Side-chain requirements of a nanobody against a Micrococcales universal stress protein

The nanobody covers an alanine-rich helix of a Micrococcales universal stress protein, together with neighbouring loops and a strand. All structures and binding outcomes here are computational estimates, and none has been measured.

Target sequence: MTILVAYSHTDEGAAALAHAARLSAKDAQDLVVFDLDASSTADDGSIAPGHLPEGSVADGHSVSWRGPDHQSQDAAGDLLDVAEQIGAEAIVVGVRRRSRVGKLILGSMALKIIIDANVPVIAVKAEQHER

Starting nanobody: QVQLVETGGGSVQAGDSLTLSCAASERIPNPLIAGWYRQVPGKEREPVAALLVVGGYTNYADSVEGRFTISRDNAKNTMYLRMSSLKPEDTAVYYCAAMSEGGGSPPKDYWGQGTQVTVSS

The predicted pose of the binder on its target:
């Protein structure tokens, strides 16, 4: 029914959001975007999920935007609580490589989600960009 | 360097319709979020409408729900905001914006320079 994506304002977070959006649209599922960085991106004028209006689409398939509880110090824990509350079918997280063929790097929040989630976790690799 | 340019602003009367366009000077790579924001002098810029490009999800501020429609023409690399049943309180400078999942951290954000919409009673 519902896909939950762990979004952050990083290449891997954006890749996770893009992938989750494709899955939800393809399978006509609801999408819940949890912005792990909601408090850190609110003031800089950037376009981030926490700056978007809440809403739903006319087809009954919706996008919802969530963030950590007010003054939370455990954003990943809050995400996992939301996953249980909404009955998420899967959680999508972003990961990145150190190099084009190097080992994956997991942030502490992504690791906590993978370890503690009670549903499948889909790890999306950020596209490697040349500099 | 990608530049967003808004067109279609102007002065209209309450109840009129107006369509804003936002064209990118070059194709934005891997666009993820596109949207319209507005700002009244002395107030903070506020979101009006957003499009999650992948999947086609749209969201609207409560104040414009049912009156405004965001859309995108992929072939023309152009985004639109169709505004109907305009009210004086819709008077503002309107900005288009886009975010790509670009090759950096954080993702790249692009903003236009704004177009004035004035609605007279």

Numbering is sequential along each chain and follows no antibody scheme. Each mutant is built on the current lead, initially the starting nanobody.

1. Asn30Gln + Leu32Ile is predicted to be neutral, and the current lead stays. In CDR1, position 30 makes no stable contact with either side chain. Ile32 retains leucine's packing against target Ala14 and Leu17 but loses Ala18. Binder Pro106 also leaves target His9, while a new backbone hydrogen bond from binder Gly102 to target Asp11 may compensate.

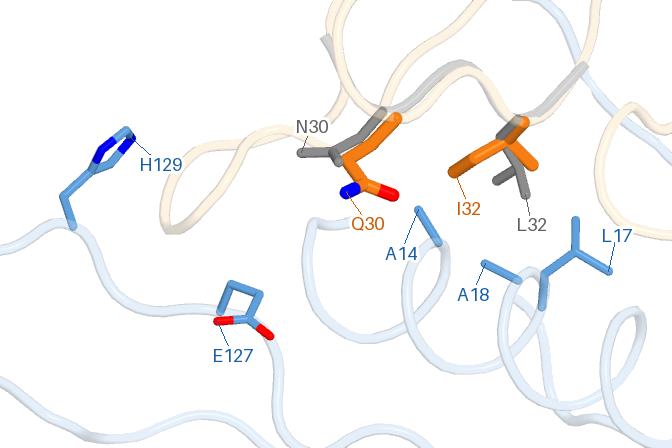
Asn30Gln + Leu32Ile, with old side chains gray, new ones orange, and target residues, including Ala14, Leu17 and Ala18, blue. In every panel, a dashed line is a polar contact in that particular model; only those that persist from model to model count as bonds in the text.

2. Ala97Leu + Glu101Leu lowers predicted affinity and is discarded. In CDR3, Ala97 rests against target Ile47, and Glu101 grazes target Ala14, Ala15 and Ala18. The mutant cannot be placed reliably. Leucine may crowd Ile47, but the two effects cannot be separated.

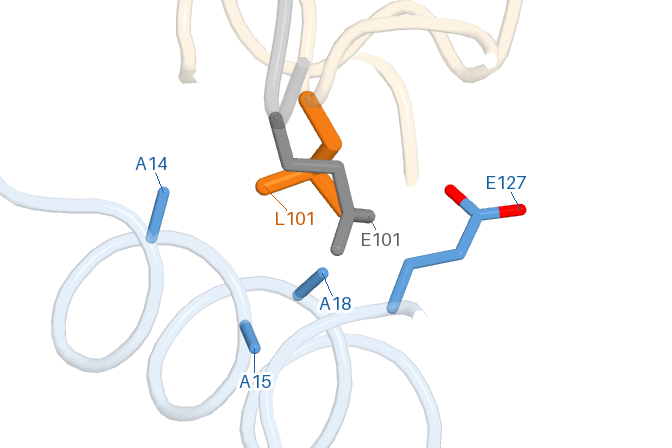
Glu101Leu beside target Ala14, Ala15 and Ala18.

3. Leu32Thr + Thr58Asp is predicted to be deleterious and is dropped. Leu32 covers target Ala14, Leu17 and Ala18, whereas Thr58 in CDR2 only brushes target Ser56 and Val57. The new contacts are uncertain, though a shorter, more polar threonine would plausibly cover the nonpolar helix face less well.

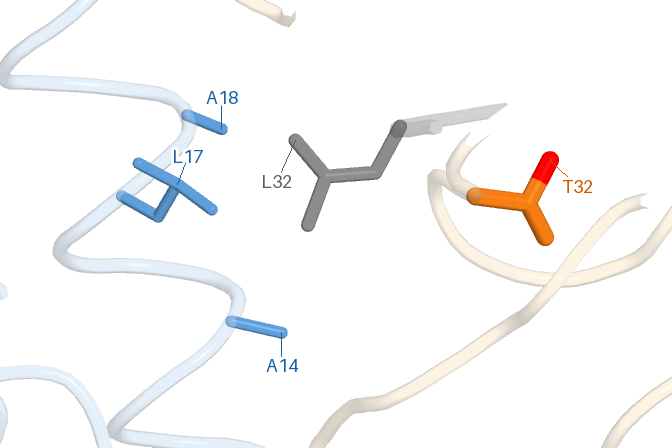
Leu32Thr, overlaid on the earlier pose, with target Ala14, Leu17 and Ala18.

4. Thr58Ser + Ala98Val has higher predicted affinity and becomes the current lead. Ser58 keeps a marginal contact with target Val57 and loses the one with Ser56. Val98, like the alanine before it, hardly reaches target Ile47. These contacts do not explain the gain.

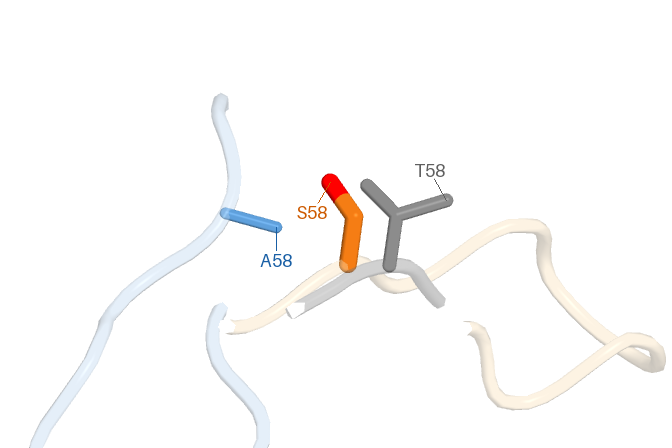
Thr58Ser with target Ala58.

5. With Leu52Asp + Gly104Tyr, predicted affinity is much lower, and neither mutation is kept. Leu52 lies against target Leu17 and Ala21, and the Gly104 backbone hydrogen-bonds to target Asp11. No dependable pose emerges. Aspartate may bury a charge on nonpolar surface, and tyrosine may restrict the glycine-rich CDR3 loop.

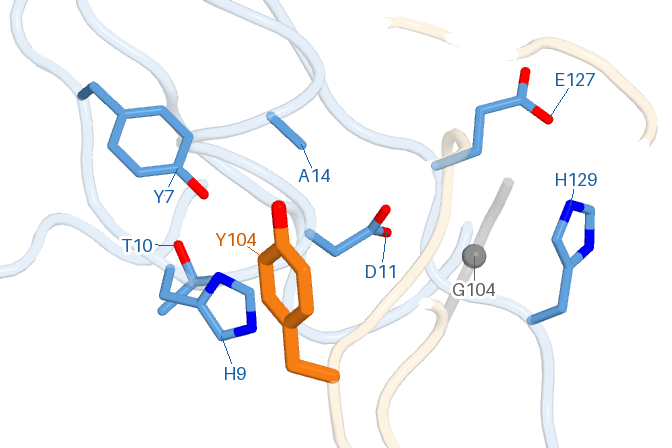
Gly104Tyr, overlaid on the earlier pose, near target His9, Thr10 and Asp11.

6. Val54Pro + Ser105Thr is predicted to be beneficial, and both mutations join the current lead. Position 54 exchanges target Ala21 for Ala18 while keeping Arg22. Where serine only skimmed target Asp11, Thr105 hydrogen-bonds to that residue's backbone and packs against target Thr10. Binder Tyr57 and Glu101 also gain contacts with target Ala21 and Ala14, respectively. Proline may stiffen CDR2 and threonine's methyl group may add packing, but neither is tested alone.

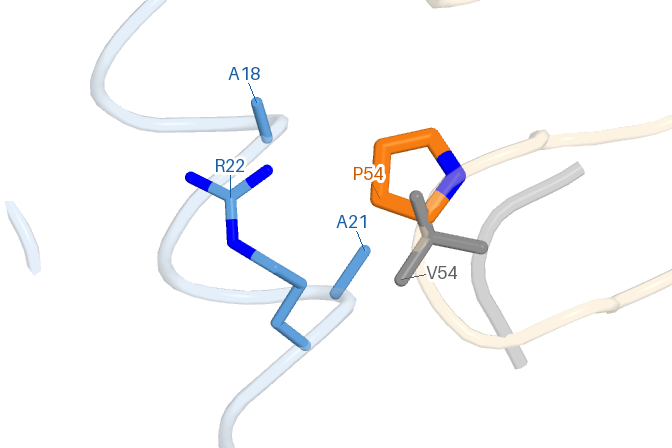
Val54Pro with target Ala18, Ala21 and Arg22.

7. Pro106Val + Asp109Glu is predicted to be strongly deleterious and is rejected. Pro106 lightly contacts target His9, while Asp109 packs against target Ile47 and hydrogen-bonds to its backbone. The mutant's placement is uncertain. The longer glutamate could misalign that bond, or losing proline could loosen CDR3.

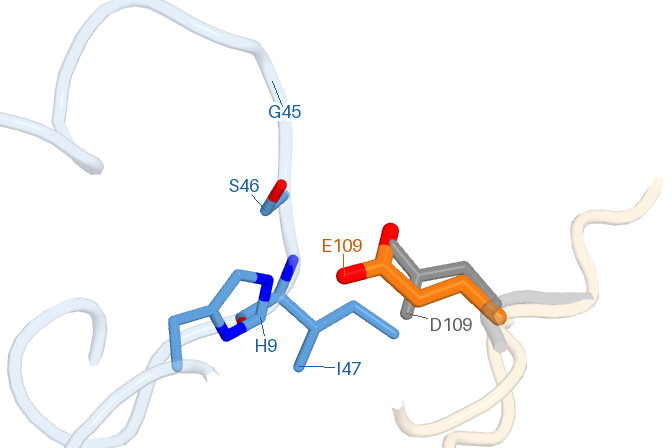
Asp109Glu, overlaid on the earlier pose, beside target Gly45, Ser46 and Ile47.

8. Asn59Gln + Gly104Tyr sharply reduces predicted affinity, so the current lead stands. Asn59 meets target Leu52 and Gly55, and Gly104 sits at the fringe of target Thr10, Asp11 and His129. No reliable new contacts can be assigned. A second large loss with Tyr104 casts suspicion on that mutation without clearing Gln59.

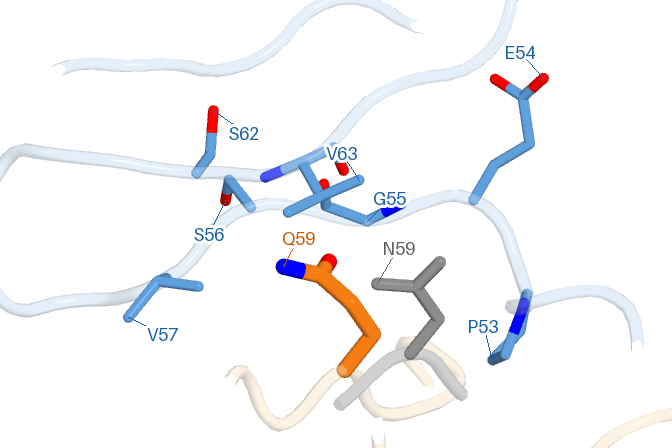
Asn59Gln among target Pro53, Gly55 and Val63.

9. For Tyr57Ile + Ser58Asn, predicted affinity is lower, and the pair is set aside. Tyr57 spans target Ala21, Ala25, His61, Ser62 and Val63, with hydrogen bonds to Ser24 and the Ala25 backbone. Ile57 reaches only target Val57 and Val63, suggesting that it cannot bridge helix and strand as the ring does. Backbone hydrogen bonds from binder Ser58 to target Ser56 and from binder Gly102 to target Asp11 also disappear.

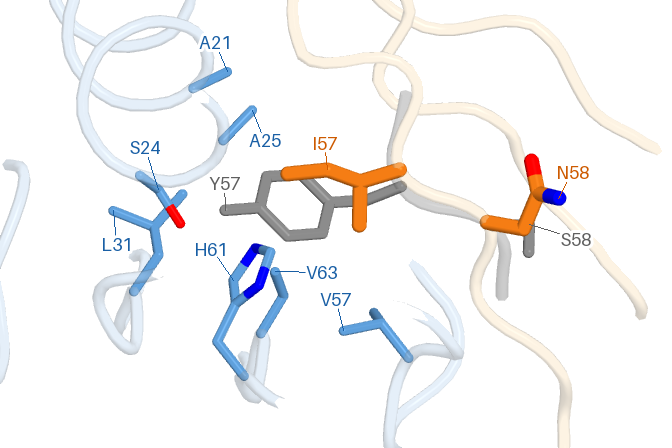
Tyr57Ile + Ser58Asn with target Ala21, Ser24, Val57 and Val63.

10. Pro54Arg + Asn59His gives a large drop in predicted affinity and is not retained. Pro54 contacts target Ala18 and Arg22, and Asn59 contacts target Leu52 and Gly55. Without a trustworthy pose, charge repulsion from Arg22 and crowding by the histidine ring remain conjectures.

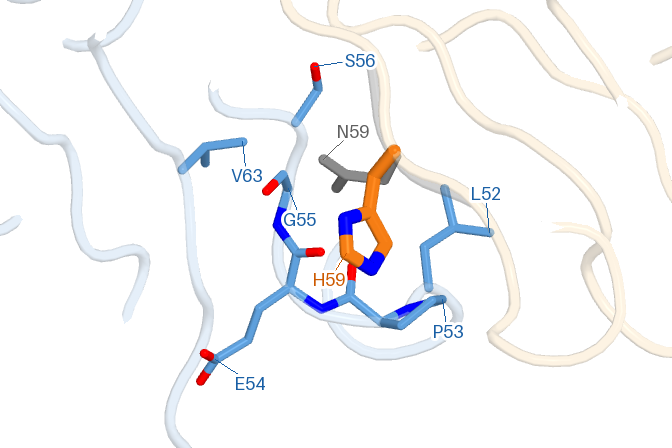
Asn59His, overlaid on the earlier pose, near target Leu52, Pro53 and Gly55.

11. Gly103Tyr + Pro106Ile is predicted to be deleterious, leaving the current lead in place. Tyr103 packs against target His129, which glycine only grazed, and position 106 remains peripheral. Binder Gly104 gains a backbone hydrogen bond to target Asp11. However, binder Thr105 loses its hold on target Thr10 and Asp11, and binder Glu101 leaves target Ala14. The rearrangement appears to cost more than it adds.

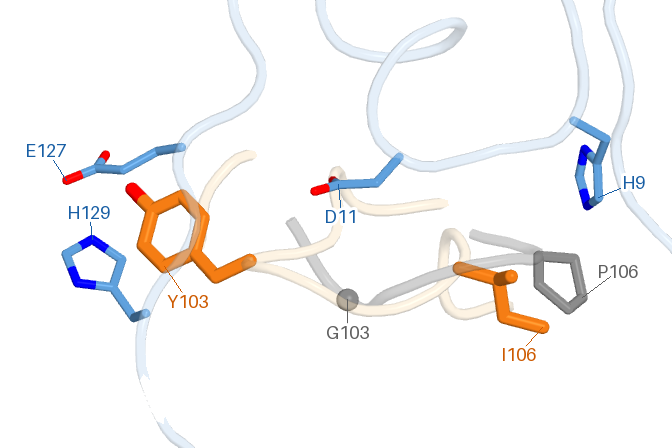
Gly103Tyr + Pro106Ile, with the earlier binder overlaid on the new pose, near target His9, Asp11 and His129.

12. Ser58Asp + Val98Ile has far lower predicted affinity and is discarded. Ser58 shares a backbone-to-backbone hydrogen bond with target Ser56, and Val98 scarcely meets target Ile47. The mutant has no reliable pose, and these sparse contacts do not explain so large a loss.

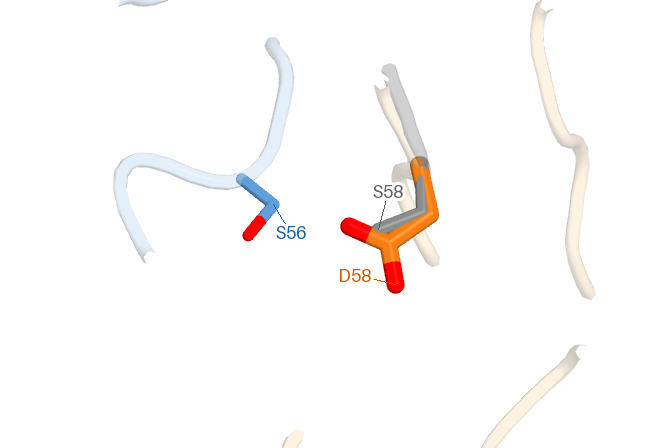
Ser58Asp, overlaid on the earlier pose, beside target Ser56.

13. Gly104Leu + Pro106Ala is predicted to be highly deleterious and is dropped. Gly104 only skirts target Thr10, Asp11 and His129, as Pro106 does target His9. The new contacts are unresolved. Every mutant replacing either residue has fared worse, which suggests a role in loop shape, although each carries two mutations.

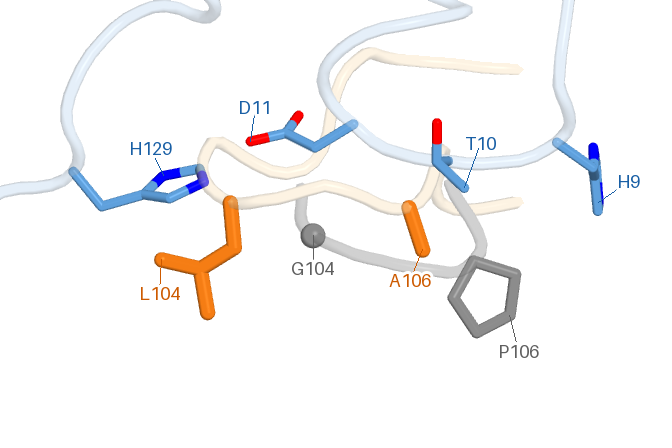
Gly104Leu + Pro106Ala, overlaid on the earlier pose, with target His9, Thr10 and Asp11.

14. With Leu52Asn + Thr105Asn, predicted affinity falls steeply, and the current lead is unchanged. Leu52 covers target Leu17 and Ala21, and Thr105 engages target Thr10 and Asp11. The mutant cannot be positioned with confidence. Both polar replacements of Leu52 accompany large losses, consistent with a need for hydrophobic packing, though Asn105 may contribute.

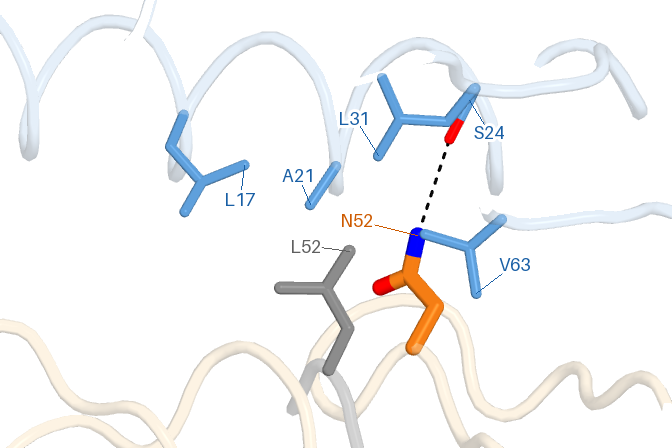
Leu52Asn with target Leu17, Ala21 and Ser24.

15. Tyr57Phe + Asp109Ser raises predicted affinity and is carried forward as the current lead. Phe57 gives up tyrosine's hydrogen bonds but keeps its packing and extends it to target Ser24, so the hydroxyl appears dispensable. Ser109 preserves the packing and backbone hydrogen bond at target Ile47 and adds target Ser46. Binder Ile33 and Pro47 gain contacts with target Leu52 and Pro53, respectively, and binder Asn59 bonds to the target Val63 backbone. Meanwhile, binder Glu101, Gly102 and Thr105 lose their respective contacts with target Ala14, Asp11 and Thr10. Either mutation could account for the net gain.

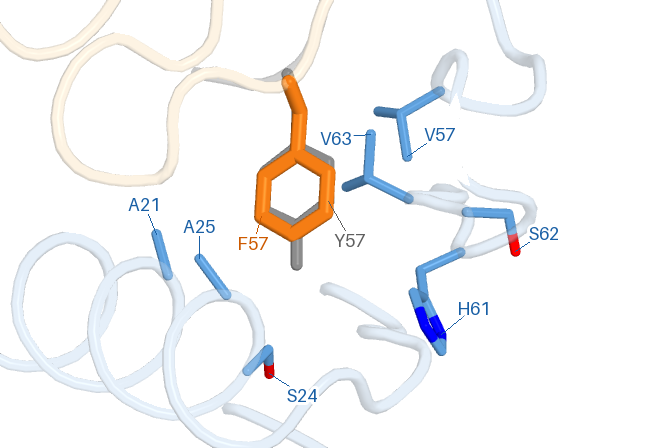
Tyr57Phe among target Ala21, Ser24, Ala25, His61 and Val63.

16. Phe57His + Pro107Val is predicted to be strongly deleterious and is rejected. Phe57 bridges the target helix and the strand from His61 to Val63, while Pro107 lies against target His9, Thr10 and Ala14. No convincing pose results. The smaller, more polar histidine may fill the site poorly, and valine may alter the CDR3 turn.

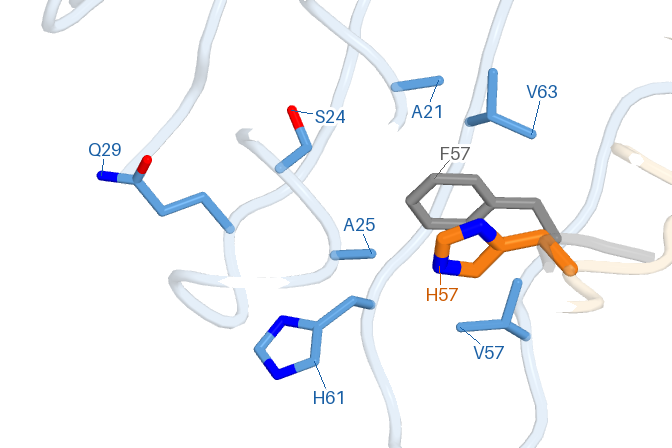
Phe57His, overlaid on the earlier pose, near target Ala21, Ala25, His61 and Val63.

The best design is mutant 15, carrying Val54Pro + Tyr57Phe + Thr58Ser + Ala98Val + Ser105Thr + Asp109Ser. Its predicted affinity is far higher than that of the starting nanobody, and its interface is modelled with moderate confidence.

Final nanobody: QVQLVETGGGSVQAGDSLTLSCAASERIPNPLIAGWYRQVPGKEREPVAALLVPGGFSNYADSVEGRFTISRDNAKNTMYLRMSSLKPEDTAVYYCAVMSEGGGTPPKSYWGQGTQVTVSS

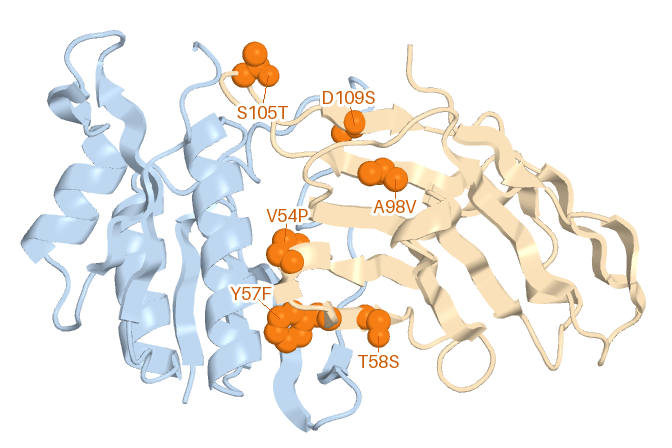
The final complex, with the target pale blue, the binder pale orange, and side chains that differ from the start as orange spheres.

The predictions favor nonpolar coverage of the target helix by binder Leu32, Leu52 and Pro54, with a phenyl ring at position 57 bridging helix and strand. Target Ile47 is enclosed by binder Ala97, Met99, Ser109 and Trp111. Short polar side chains, Asn59 and Ser109, suit hydrogen bonding to the target backbone. Near target His9 to Asp11, the favored CDR3 keeps Gly103, Gly104, Pro106 and Pro107 around Thr105. Binder Ser58 and Val98 accompany a gain that contacts leave unexplained.

Because all mutations come in pairs, the cautions for single binder positions are inferences. The predictions disfavor polar residues at 32 and 52, isoleucine or histidine at 57, aspartate or asparagine at 58, and arginine at 54. They also disfavor longer side chains at 59, 97 and 109, and replacement of those CDR3 glycines and prolines.